The surface this nanobody covers on phospholipase D from Chloroflexia is a patch of strands bordered by helices and loops, where histidines and tyrosines lie among charged side chains. Every structure and binding outcome described here is computed, not measured.

Target sequence: MTVGVLTLLIAQAQREIVIAAPFLQADQGLSRPPLSDALEAALVRGVHIYIASTGAALQTIKISSKSEHYRAQIHLYQPQTNIDDAHRLGSHAKFCIADGEQAYIGSANLTRPGLGEHLELGVLVEGALAQQVQSFWKHLLDIGFFVPVN

Starting nanobody: QVQLVESGGGPVEAGGSLRLSCAASGRTSIILLMAWFRQAPGKEREFLSVLLRNSEEASIADSVKGRFTMSRDPAKITVYLQMNGLKPEDTAVYYCAAARWVRSPDFSDEDDYKDWGQGTQVTVSS

A model of the two together, with the target as the first chain:
């Protein structure tokens, strides 16, 4: 279950969580329990939360009712607007990284749409493999594939 | 690539003021935050202040709080460090830095900053 794995990664994170998720839609994703509760607990712990998704999906996200209080810990990223082909590729990629030490990598195009209603295949990796996913994420930021939003 | 250029340094009398500027150019869309550091002769680099892309308020290190302030222009590609009540111990090279990603909760870890200016010398005479 993808929700269970994501909730576990968020609950275990002590420094940072990265969520690249093209399917952040409506109240069925990060804005609903159990994910929203785990994210709020992470904010209370001082964890930095990085979310990369489409601009439209980012506008619907409510991680916490107190998001203004945690604004310095919440970092939203979208594909650079003048890169349409990269947007298409990036919007189907999904991964979650906790502390650069654990990462979940989900399959593209195996399930549509939301969490829990369709078959989904993914892998949970640790150690050197998780660090490679972290390096990939940082590379995407370095080349401007994802850029911060205001 | 991001380029940072500091200006505004120079000699100043104790008690005086200086305003440093840092202009960012290149791929500035990838910048998450910008910060000021300084390094006095024989000392380690010291964090002074930071301004996040999504914040109007800068965070200032306790060592200079009340004397230094940080701001940016409306285009958000130039940041300033206003330094008042300067003392001889403020003599240092002042650096502008930018980060695309951070780990430290207070943003003070210089290793988080990938882009650095060349520095501008501030010399405060007694």
């Amino acid at each position: 279950m993808t929700v269970g794995v994501l909730t576990l990664l968020i609950a275990q994170a002590q420094r940072e969580i990265v969520i690249a998720a093209p399917f952040l839609q409506a109240d069925q994703g990060l804005s609903r329990p159990p994910l929203s509760d785990a994210l709020e607990a992470a904010l209370v712990r001082g964890v930095h939360i990085y979310i990369a998704s489409t601009g439209a999906a980012l506008q619907t996200i409510k991680i916490s009712s107190k998001s203004e209080h945690y604004r310095a810990q919440i970092h939203l990223y979208q594909p650079q607007t003048n890169i349409d082909d990269a947007h298409r590729l990036g919007s189907h990629a999904k991964f979650c990284i906790a502390d650069g030490e654990q990462a979940y990598i989900g399959s593209a195009n195996l399930t549509r749409p939301g969490l829990g209603e369709h078959l989904e295949l993914g892998v949970l990796v640790e150690g050197a493999l998780a660090q490679q996913v972290q390096s990939f994420w940082k590379h995407l930021l370095d080349i401007g594939f994802f850029v911060p939003v205001n | 690539q991001v380029q940072l250029v500091e200006s505004g340094g120079g000699p100043v009398e104790a008690g005086g003021s200086l305003r440093l500027s840092c202009a960012a150019s290149g791929r500035t869309s990838i910048i998450l935050l910008m910060a000021w550091f300084r390094q006095a002769p024989g000392k380690e680099r010291e964090f002074l202040s930071v301004l996040l892309r999504n914040s109007e308020e800068a965070s200032i290190a306790d060592s200079v709080k009340g004397r230094f302030t940080m701001s940016r222009d409306p285009a958000k590609i130039t940041v300033y460090l206003q330094m008042n009540g300067l003392k001889p111990e403020d003599t240092a090279v002042y650096y502008c830095a930018a980060a695309r990603w951070v780990r430290s909760p207070d943003f003070s870890d210089e290793d988080d900053y990938k882009d650095w200016g060349q520095g501008t010398q501030v010399t405060v005479s007694s």

Residues are numbered sequentially along each chain, not by an antibody scheme. Each mutant is made from, and compared with, the best design so far.

## Mutant 1: L32Y+S55D

Problem: In the binder's CDR1 loop, Leu32 rests against target His75 and Pro148, while Ser55 in CDR2 grazes target Arg71. What does L32Y+S55D do?

Solution: The pair is strongly disfavored by the calculation, and no reliable binding arrangement emerges. A rigid tyrosine ring may fit poorly here, but the aspartate could also be responsible.

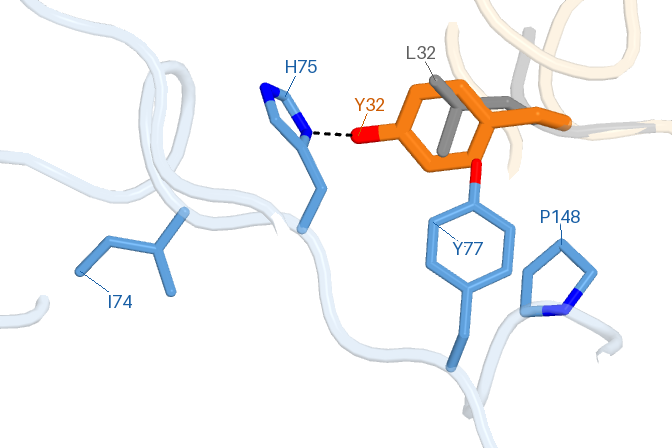
L32Y beside target His75, Tyr77 and Pro148, with the old side chain gray, the new one orange and target residues blue. In every panel, a dashed line is a polar contact in that particular model; the description keeps to bonds found in a majority of the models.

## Mutant 2: V102P

Problem: Binder Val102, in CDR3, hydrogen-bonds through its backbone to target Tyr50. How does V102P fare?

Solution: The calculation heavily disfavors it and cannot place the binder with confidence. Proline lacks a backbone NH and restricts the chain's shape, either of which could disrupt the bond to Tyr50.

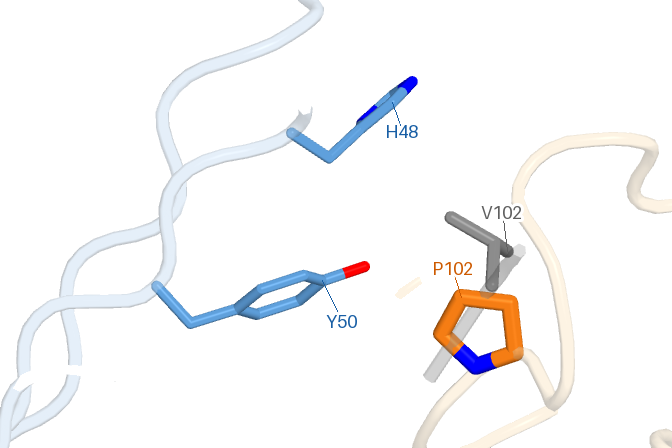
V102P with target His48 and Tyr50.

## Mutant 3: N54D+F107S

Problem: Asn54 in CDR2 touches and hydrogen-bonds to target Arg71, and Phe107 in CDR3 lies against target His48. What follows from N54D+F107S?

Solution: This mutant is strongly disfavored, with no dependable model of the complex. Aspartate cannot donate a side-chain hydrogen bond as asparagine does, and serine cannot cover a histidine ring, so either loss may matter.

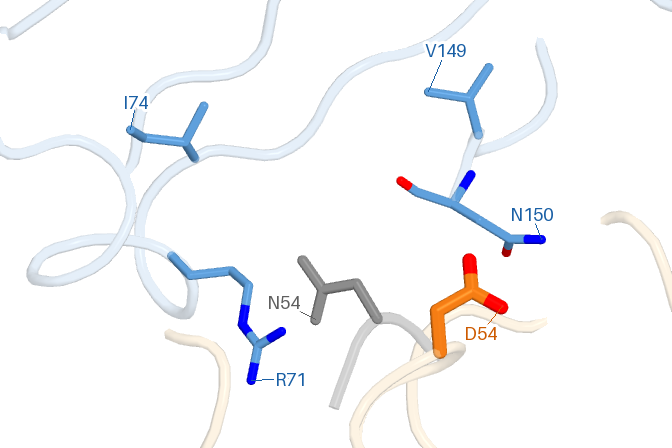
N54D laid onto the earlier design's pose, near target Arg71, Ile74 and Asn150.

## Mutant 4: V102F+F107Q+K114V

Problem: In CDR3, Val102 bonds to target Tyr50, Phe107 meets target His48, and Lys114 forms a salt bridge with target Asp142. What about V102F+F107Q+K114V?

Solution: The calculation disfavors the trio by a wide margin, leaving the binder's placement uncertain. Crowding at 102, a lost ring and a lost charge pair are all plausible causes.

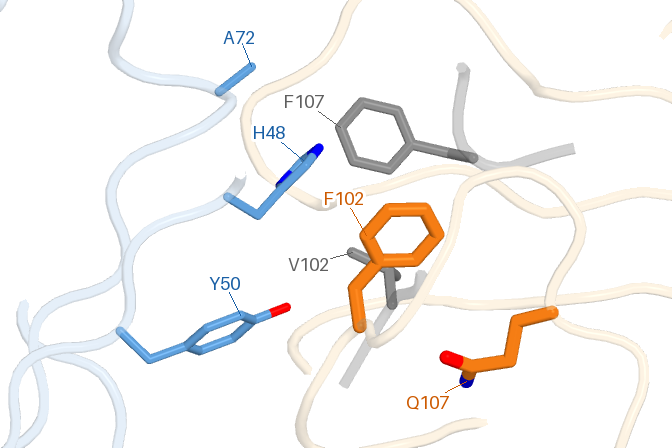
V102F+F107Q with target His48, Tyr50 and Ala72.

## Mutant 5: L32T+S55E

Problem: Binder Leu32 contacts target His75 and Pro148, and binder Ser55 just reaches target Arg71. How does L32T+S55E compare?

Solution: It is strongly disfavored, and no convincing complex is predicted. Threonine may be too short to replace leucine. Glutamate might seem a natural partner for Arg71, but a nearby opposite charge does not guarantee a salt bridge.

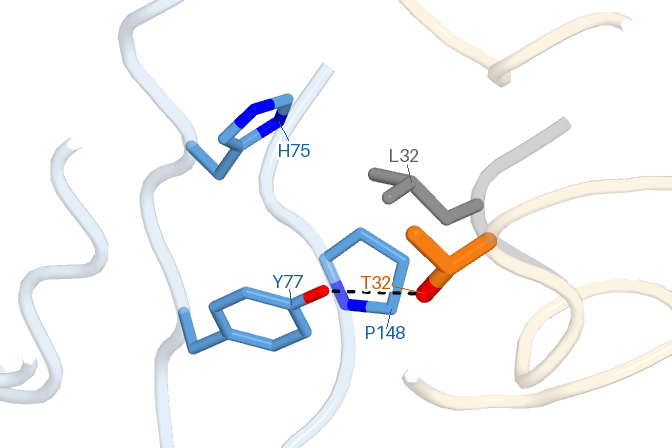
L32T with target His75, Tyr77 and Pro148.

## Mutant 6: L32H+W101Y+R103D

Problem: Binder Leu32 sits on target His75 and Pro148. In CDR3, Trp101 nestles among target Glu16, Tyr50, Lys138 and Leu141, and Arg103 lies near the like-charged target Arg15. What does L32H+W101Y+R103D bring?

Solution: The combination is disfavored by the calculation. His32 gains a hydrogen bond to target Tyr77, and Asp103 a salt bridge with target Lys138. However, Tyr101 no longer covers Glu16 or Tyr50, and the CDR3 backbone loses its bonds to Tyr50 and Tyr77. Those losses probably outweigh the gains.

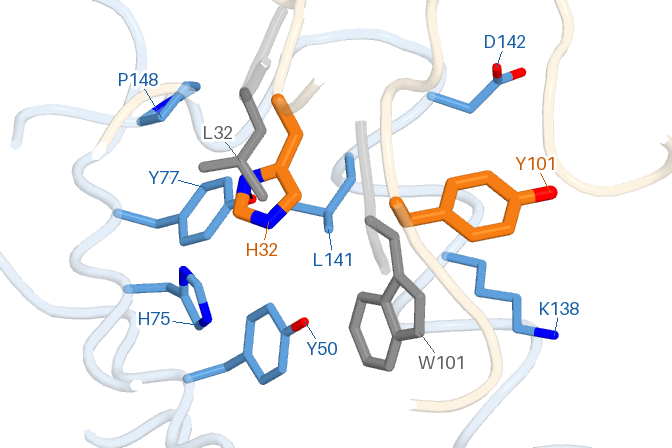
L32H+W101Y with target Tyr50, His75, Tyr77, Lys138 and Leu141.

## Mutant 7: I31D

Problem: Ile31 in CDR1 only brushes target Pro148. What is the effect of I31D?

Solution: The calculation strongly disfavors it and finds no trustworthy pose. So faint a contact does not explain the result; perhaps isoleucine supports the loop's shape, or a charge is costly here.

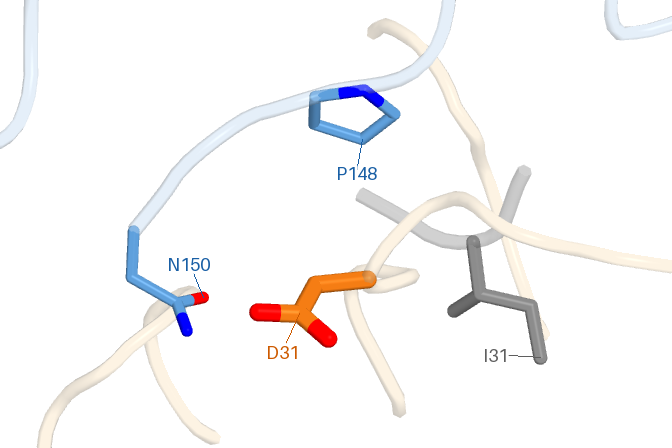
I31D superimposed on the earlier design's pose, near target Pro148 and Asn150.

## Mutant 8: S29R+L32R+L52F

Problem: Ser29 in CDR1 skims target Gln80, Val147 and Pro148, binder Leu32 leans on target His75 and Pro148, and Leu52 in CDR2 meets target Ala72. Where does S29R+L32R+L52F lead?

Solution: Favored by the calculation, it replaces the starting nanobody as the best design so far. Arg32 lies along target His75, Tyr77 and Pro148, and hydrogen-bonds to Tyr77, Asn150 and the Leu76 backbone. Phe52 settles against target His48 and His75, while Arg29 makes little contact.

Arginine plausibly preserves leucine's packing while adding a polar tip, and phenylalanine suits the flat histidine rings. No single mutation can take the credit, and some contacts are lost, including the bond from binder Val102 to target Tyr50.

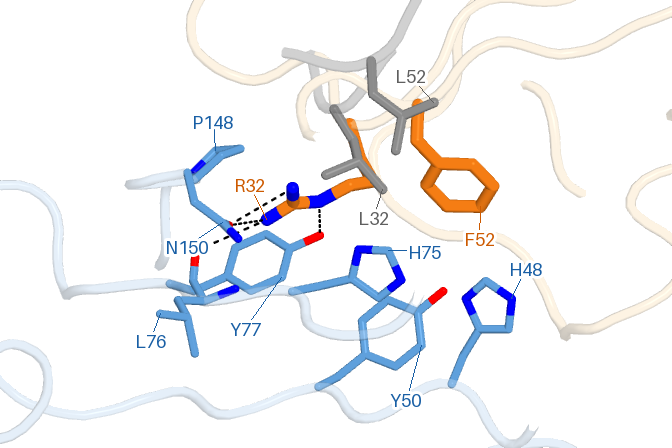
L32R+L52F with target His48, His75, Leu76, Tyr77, Pro148 and Asn150.

## Mutant 9: N54F

Problem: Binder Asn54 now touches target Asn150 and hydrogen-bonds to target His75 and the backbones of Arg71 and Ile74. What happens with N54F?

Solution: The mutation is heavily disfavored, and the binder has no reliable placement. A bulky ring that cannot form those hydrogen bonds probably suits this polar niche poorly.

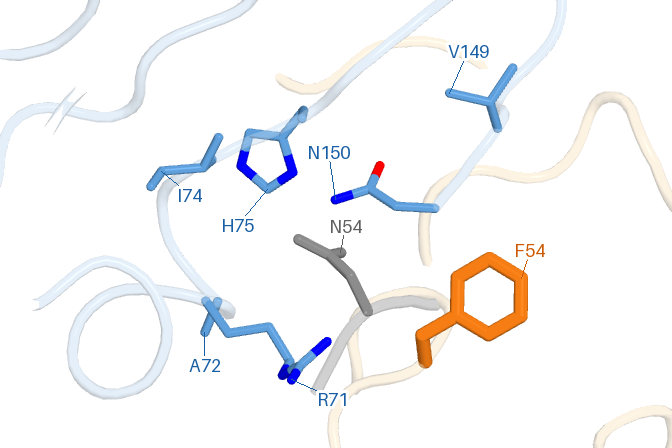
N54F laid onto the earlier design's pose, among target Arg71, Ile74, His75 and Asn150.

## Mutant 10: N54R+F107Y

Problem: Binder Asn54 bonds to target Arg71, Ile74 and His75, and binder Phe107 covers target His48. How does N54R+F107Y do?

Solution: The calculation strongly disfavors the pair and yields no credible complex. Arginine can donate hydrogen bonds but is probably too long to reproduce asparagine's, although the tyrosine may contribute too.

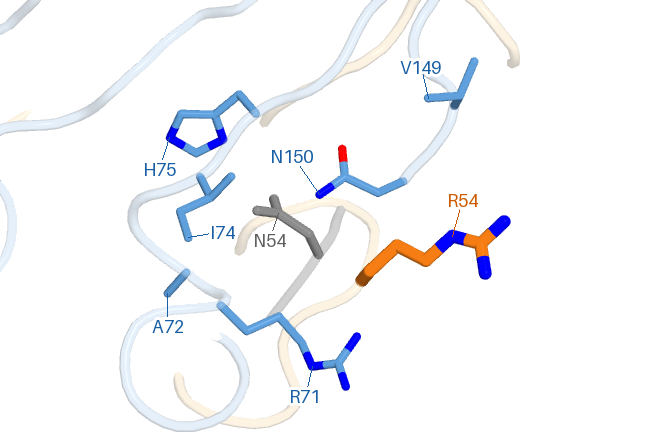
N54R overlaid on the earlier design's pose, with target Arg71, Ile74, His75 and Asn150.

## Mutant 11: R53N

Problem: Arg53 in CDR2 stretches across target Pro148 and Asn150. What does R53N change?

Solution: It is disfavored by the calculation. Asn53 makes no consistent target contact, and binder Arg32 loses its bond to target Leu76 and its packing against Tyr77. The long side chain at 53 may both reach the target and help position Arg32.

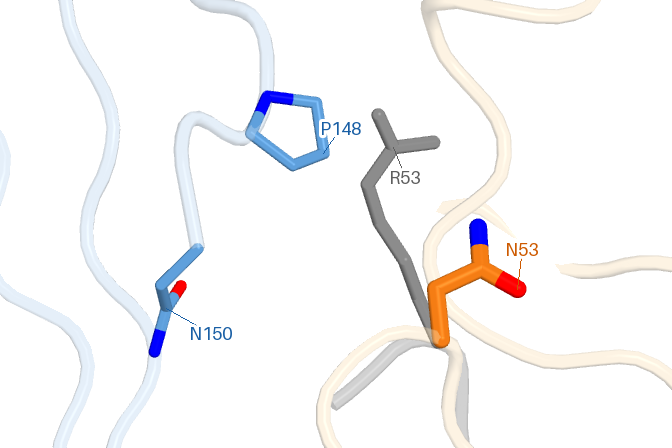
R53N with target Pro148 and Asn150.

## Mutant 12: V102G+P105R

Problem: In CDR3, Val102 now only grazes target Glu16 and Tyr50, and Pro105 rests on target Arg15. What comes of V102G+P105R?

Solution: The calculation favors this mutant, so both mutations are carried forward. Gly102 restores the backbone bond to Tyr50, while Arg105 hardly meets Arg15. Binder Arg100 gains contact with target Leu141 and trades a hydrogen bond to target Asp142 for a salt bridge. Glycine may let the loop sit closer, though removing proline could also relax it.

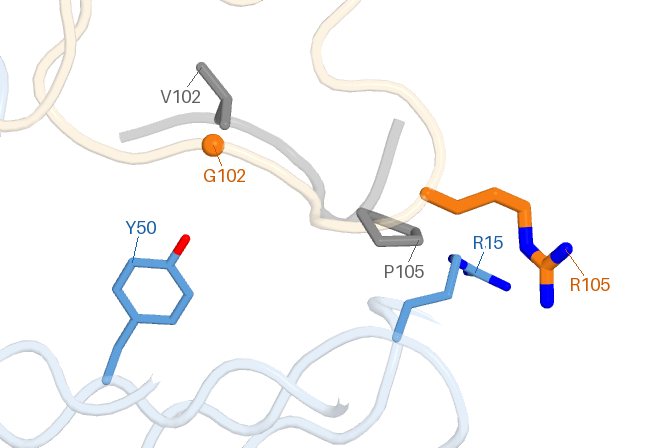
V102G+P105R with target Arg15 and Tyr50.

## Mutant 13: N54G

Problem: Binder Asn54 still bonds to target Arg71, Ile74 and His75. How does N54G fare?

Solution: Glycine here is strongly disfavored. It only brushes target Arg71 and Asn150, and the hydrogen bonds are gone. Together with the other replacements, this suggests that the site needs both asparagine's size and its amide.

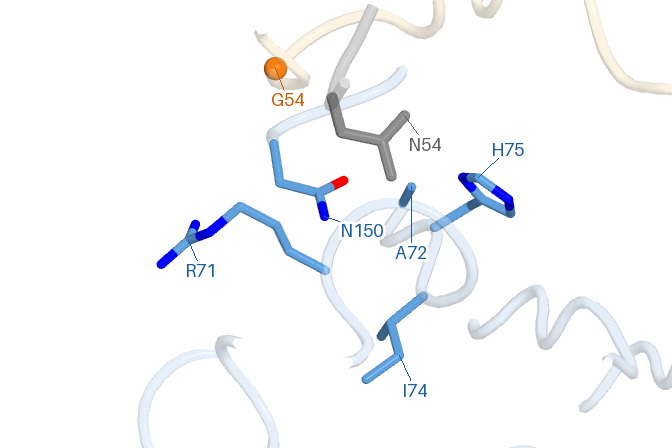
N54G with target Arg71, Ile74, His75 and Asn150.

## Mutant 14: R27S+S104Y

Problem: Arg27 in CDR1 lightly contacts target Gln80, Ile143 and Gly144, and Ser104 in CDR3 skims target Glu16. What does R27S+S104Y do?

Solution: The calculation disfavors it by a large margin. Ser27 has no lasting target contact. Tyr104 bonds through its backbone to Glu16 and lies on target His48, which binder Phe52 and Phe107 both lose. The new ring may displace more useful ones, though R27S could share the blame.

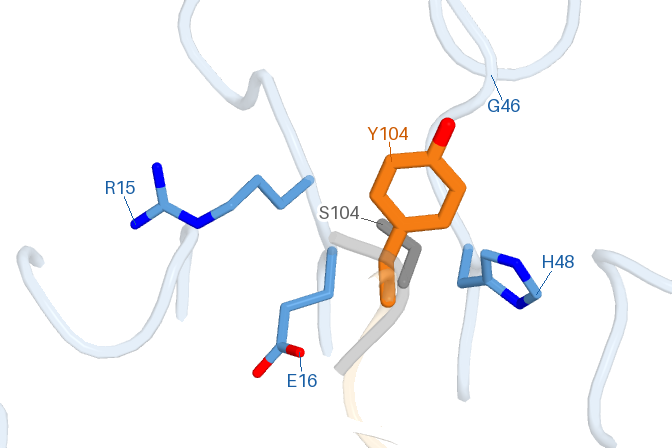
S104Y with target Arg15, Glu16, Gly46 and His48.

## Mutant 15: I30S

Problem: Ile30 in CDR1 makes glancing contact with target Gly144, Val147 and Pro148. What is the result of I30S?

Solution: It is favored by the calculation and becomes the best design so far. Ser30 merely grazes Pro148, so its contacts do not explain the gain. A small polar residue may be more comfortable at the interface rim.

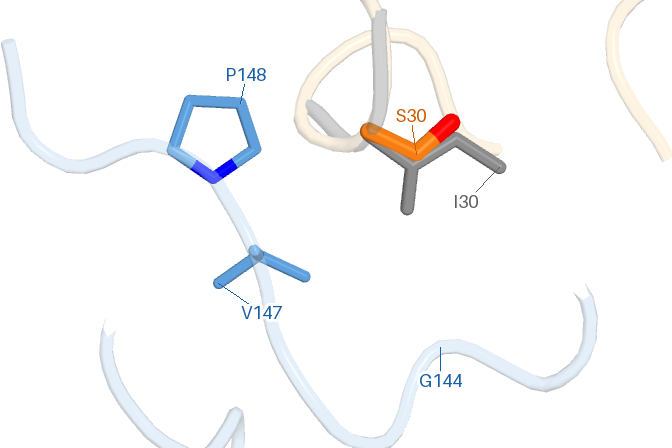
I30S with target Gly144, Val147 and Pro148.

## Mutant 16: G102S

Problem: The backbone of binder Gly102 hydrogen-bonds to target Tyr50. How does G102S compare?

Solution: The calculation strongly disfavors it. The Tyr50 bond survives and binder Trp101 gains contact with target Lys138, but binder Asn54 loses its bond to target His75. These changes hardly explain so large a drop; a side chain at 102 may subtly shift how the binder sits.

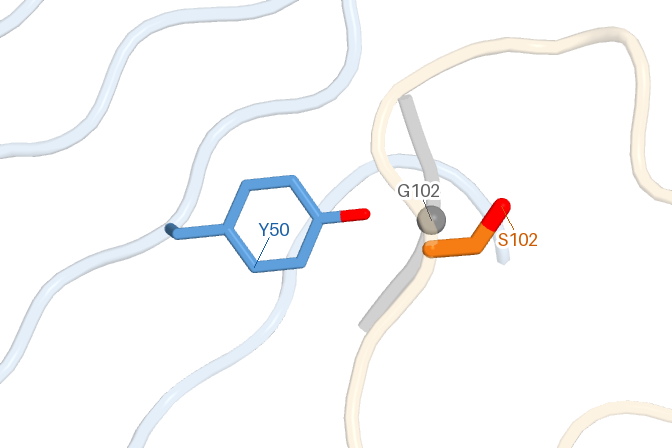
G102S with target Tyr50.

## What this target wants

The best design overall is mutant 15, carrying S29R+I30S+L32R+L52F+V102G+P105R. The calculation strongly favors it over the start and predicts its interface with confidence.

Final nanobody: QVQLVESGGGPVEAGGSLRLSCAASGRTRSIRLMAWFRQAPGKEREFLSVLFRNSEEASIADSVKGRFTMSRDPAKITVYLQMNGLKPEDTAVYYCAAARWGRSRDFSDEDDYKDWGQGTQVTVSS

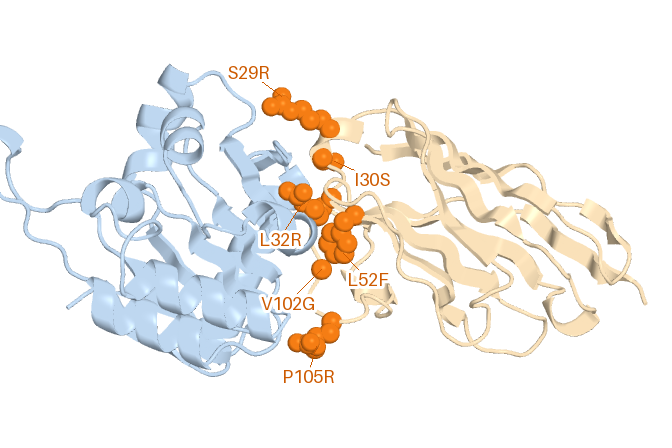
The whole final complex, with the target pale blue, the binder pale orange and side chains that differ from the start as orange spheres.

The predictions favor long side chains over the target's strands: binder Arg32 across target His75, Tyr77 and Pro148, with a tip that can hydrogen-bond, and binder Arg53 on target Pro148 and Asn150. They also favor a compact amide at binder position 54, bonding to target His75 and the neighboring backbone, and phenylalanines at 52 and 107 around target His48.

In CDR3, the favored arrangement spreads the large ring of Trp101 over target Glu16, Val18, Tyr50, Gln134, Trp137 and Leu141. On either side, the backbones of binder Arg100 and Gly102 bond to target Tyr77 and Tyr50 respectively. In the final model, binder Arg105 also reaches the backbones of target Gln14 and Arg45, binder Arg29 rests on target Val147, and binder Lys114 on target Asp142. Serine is preferred to isoleucine at binder position 30.

On the binder, the predictions argue against replacing Asn54, shortening Arg53, putting aspartate at 31, or putting proline or serine at 102. Acidic residues at 55, a smaller ring at 101, a tyrosine at 104 and replacements for Phe107 also look unfavorable, though these appear only alongside other mutations.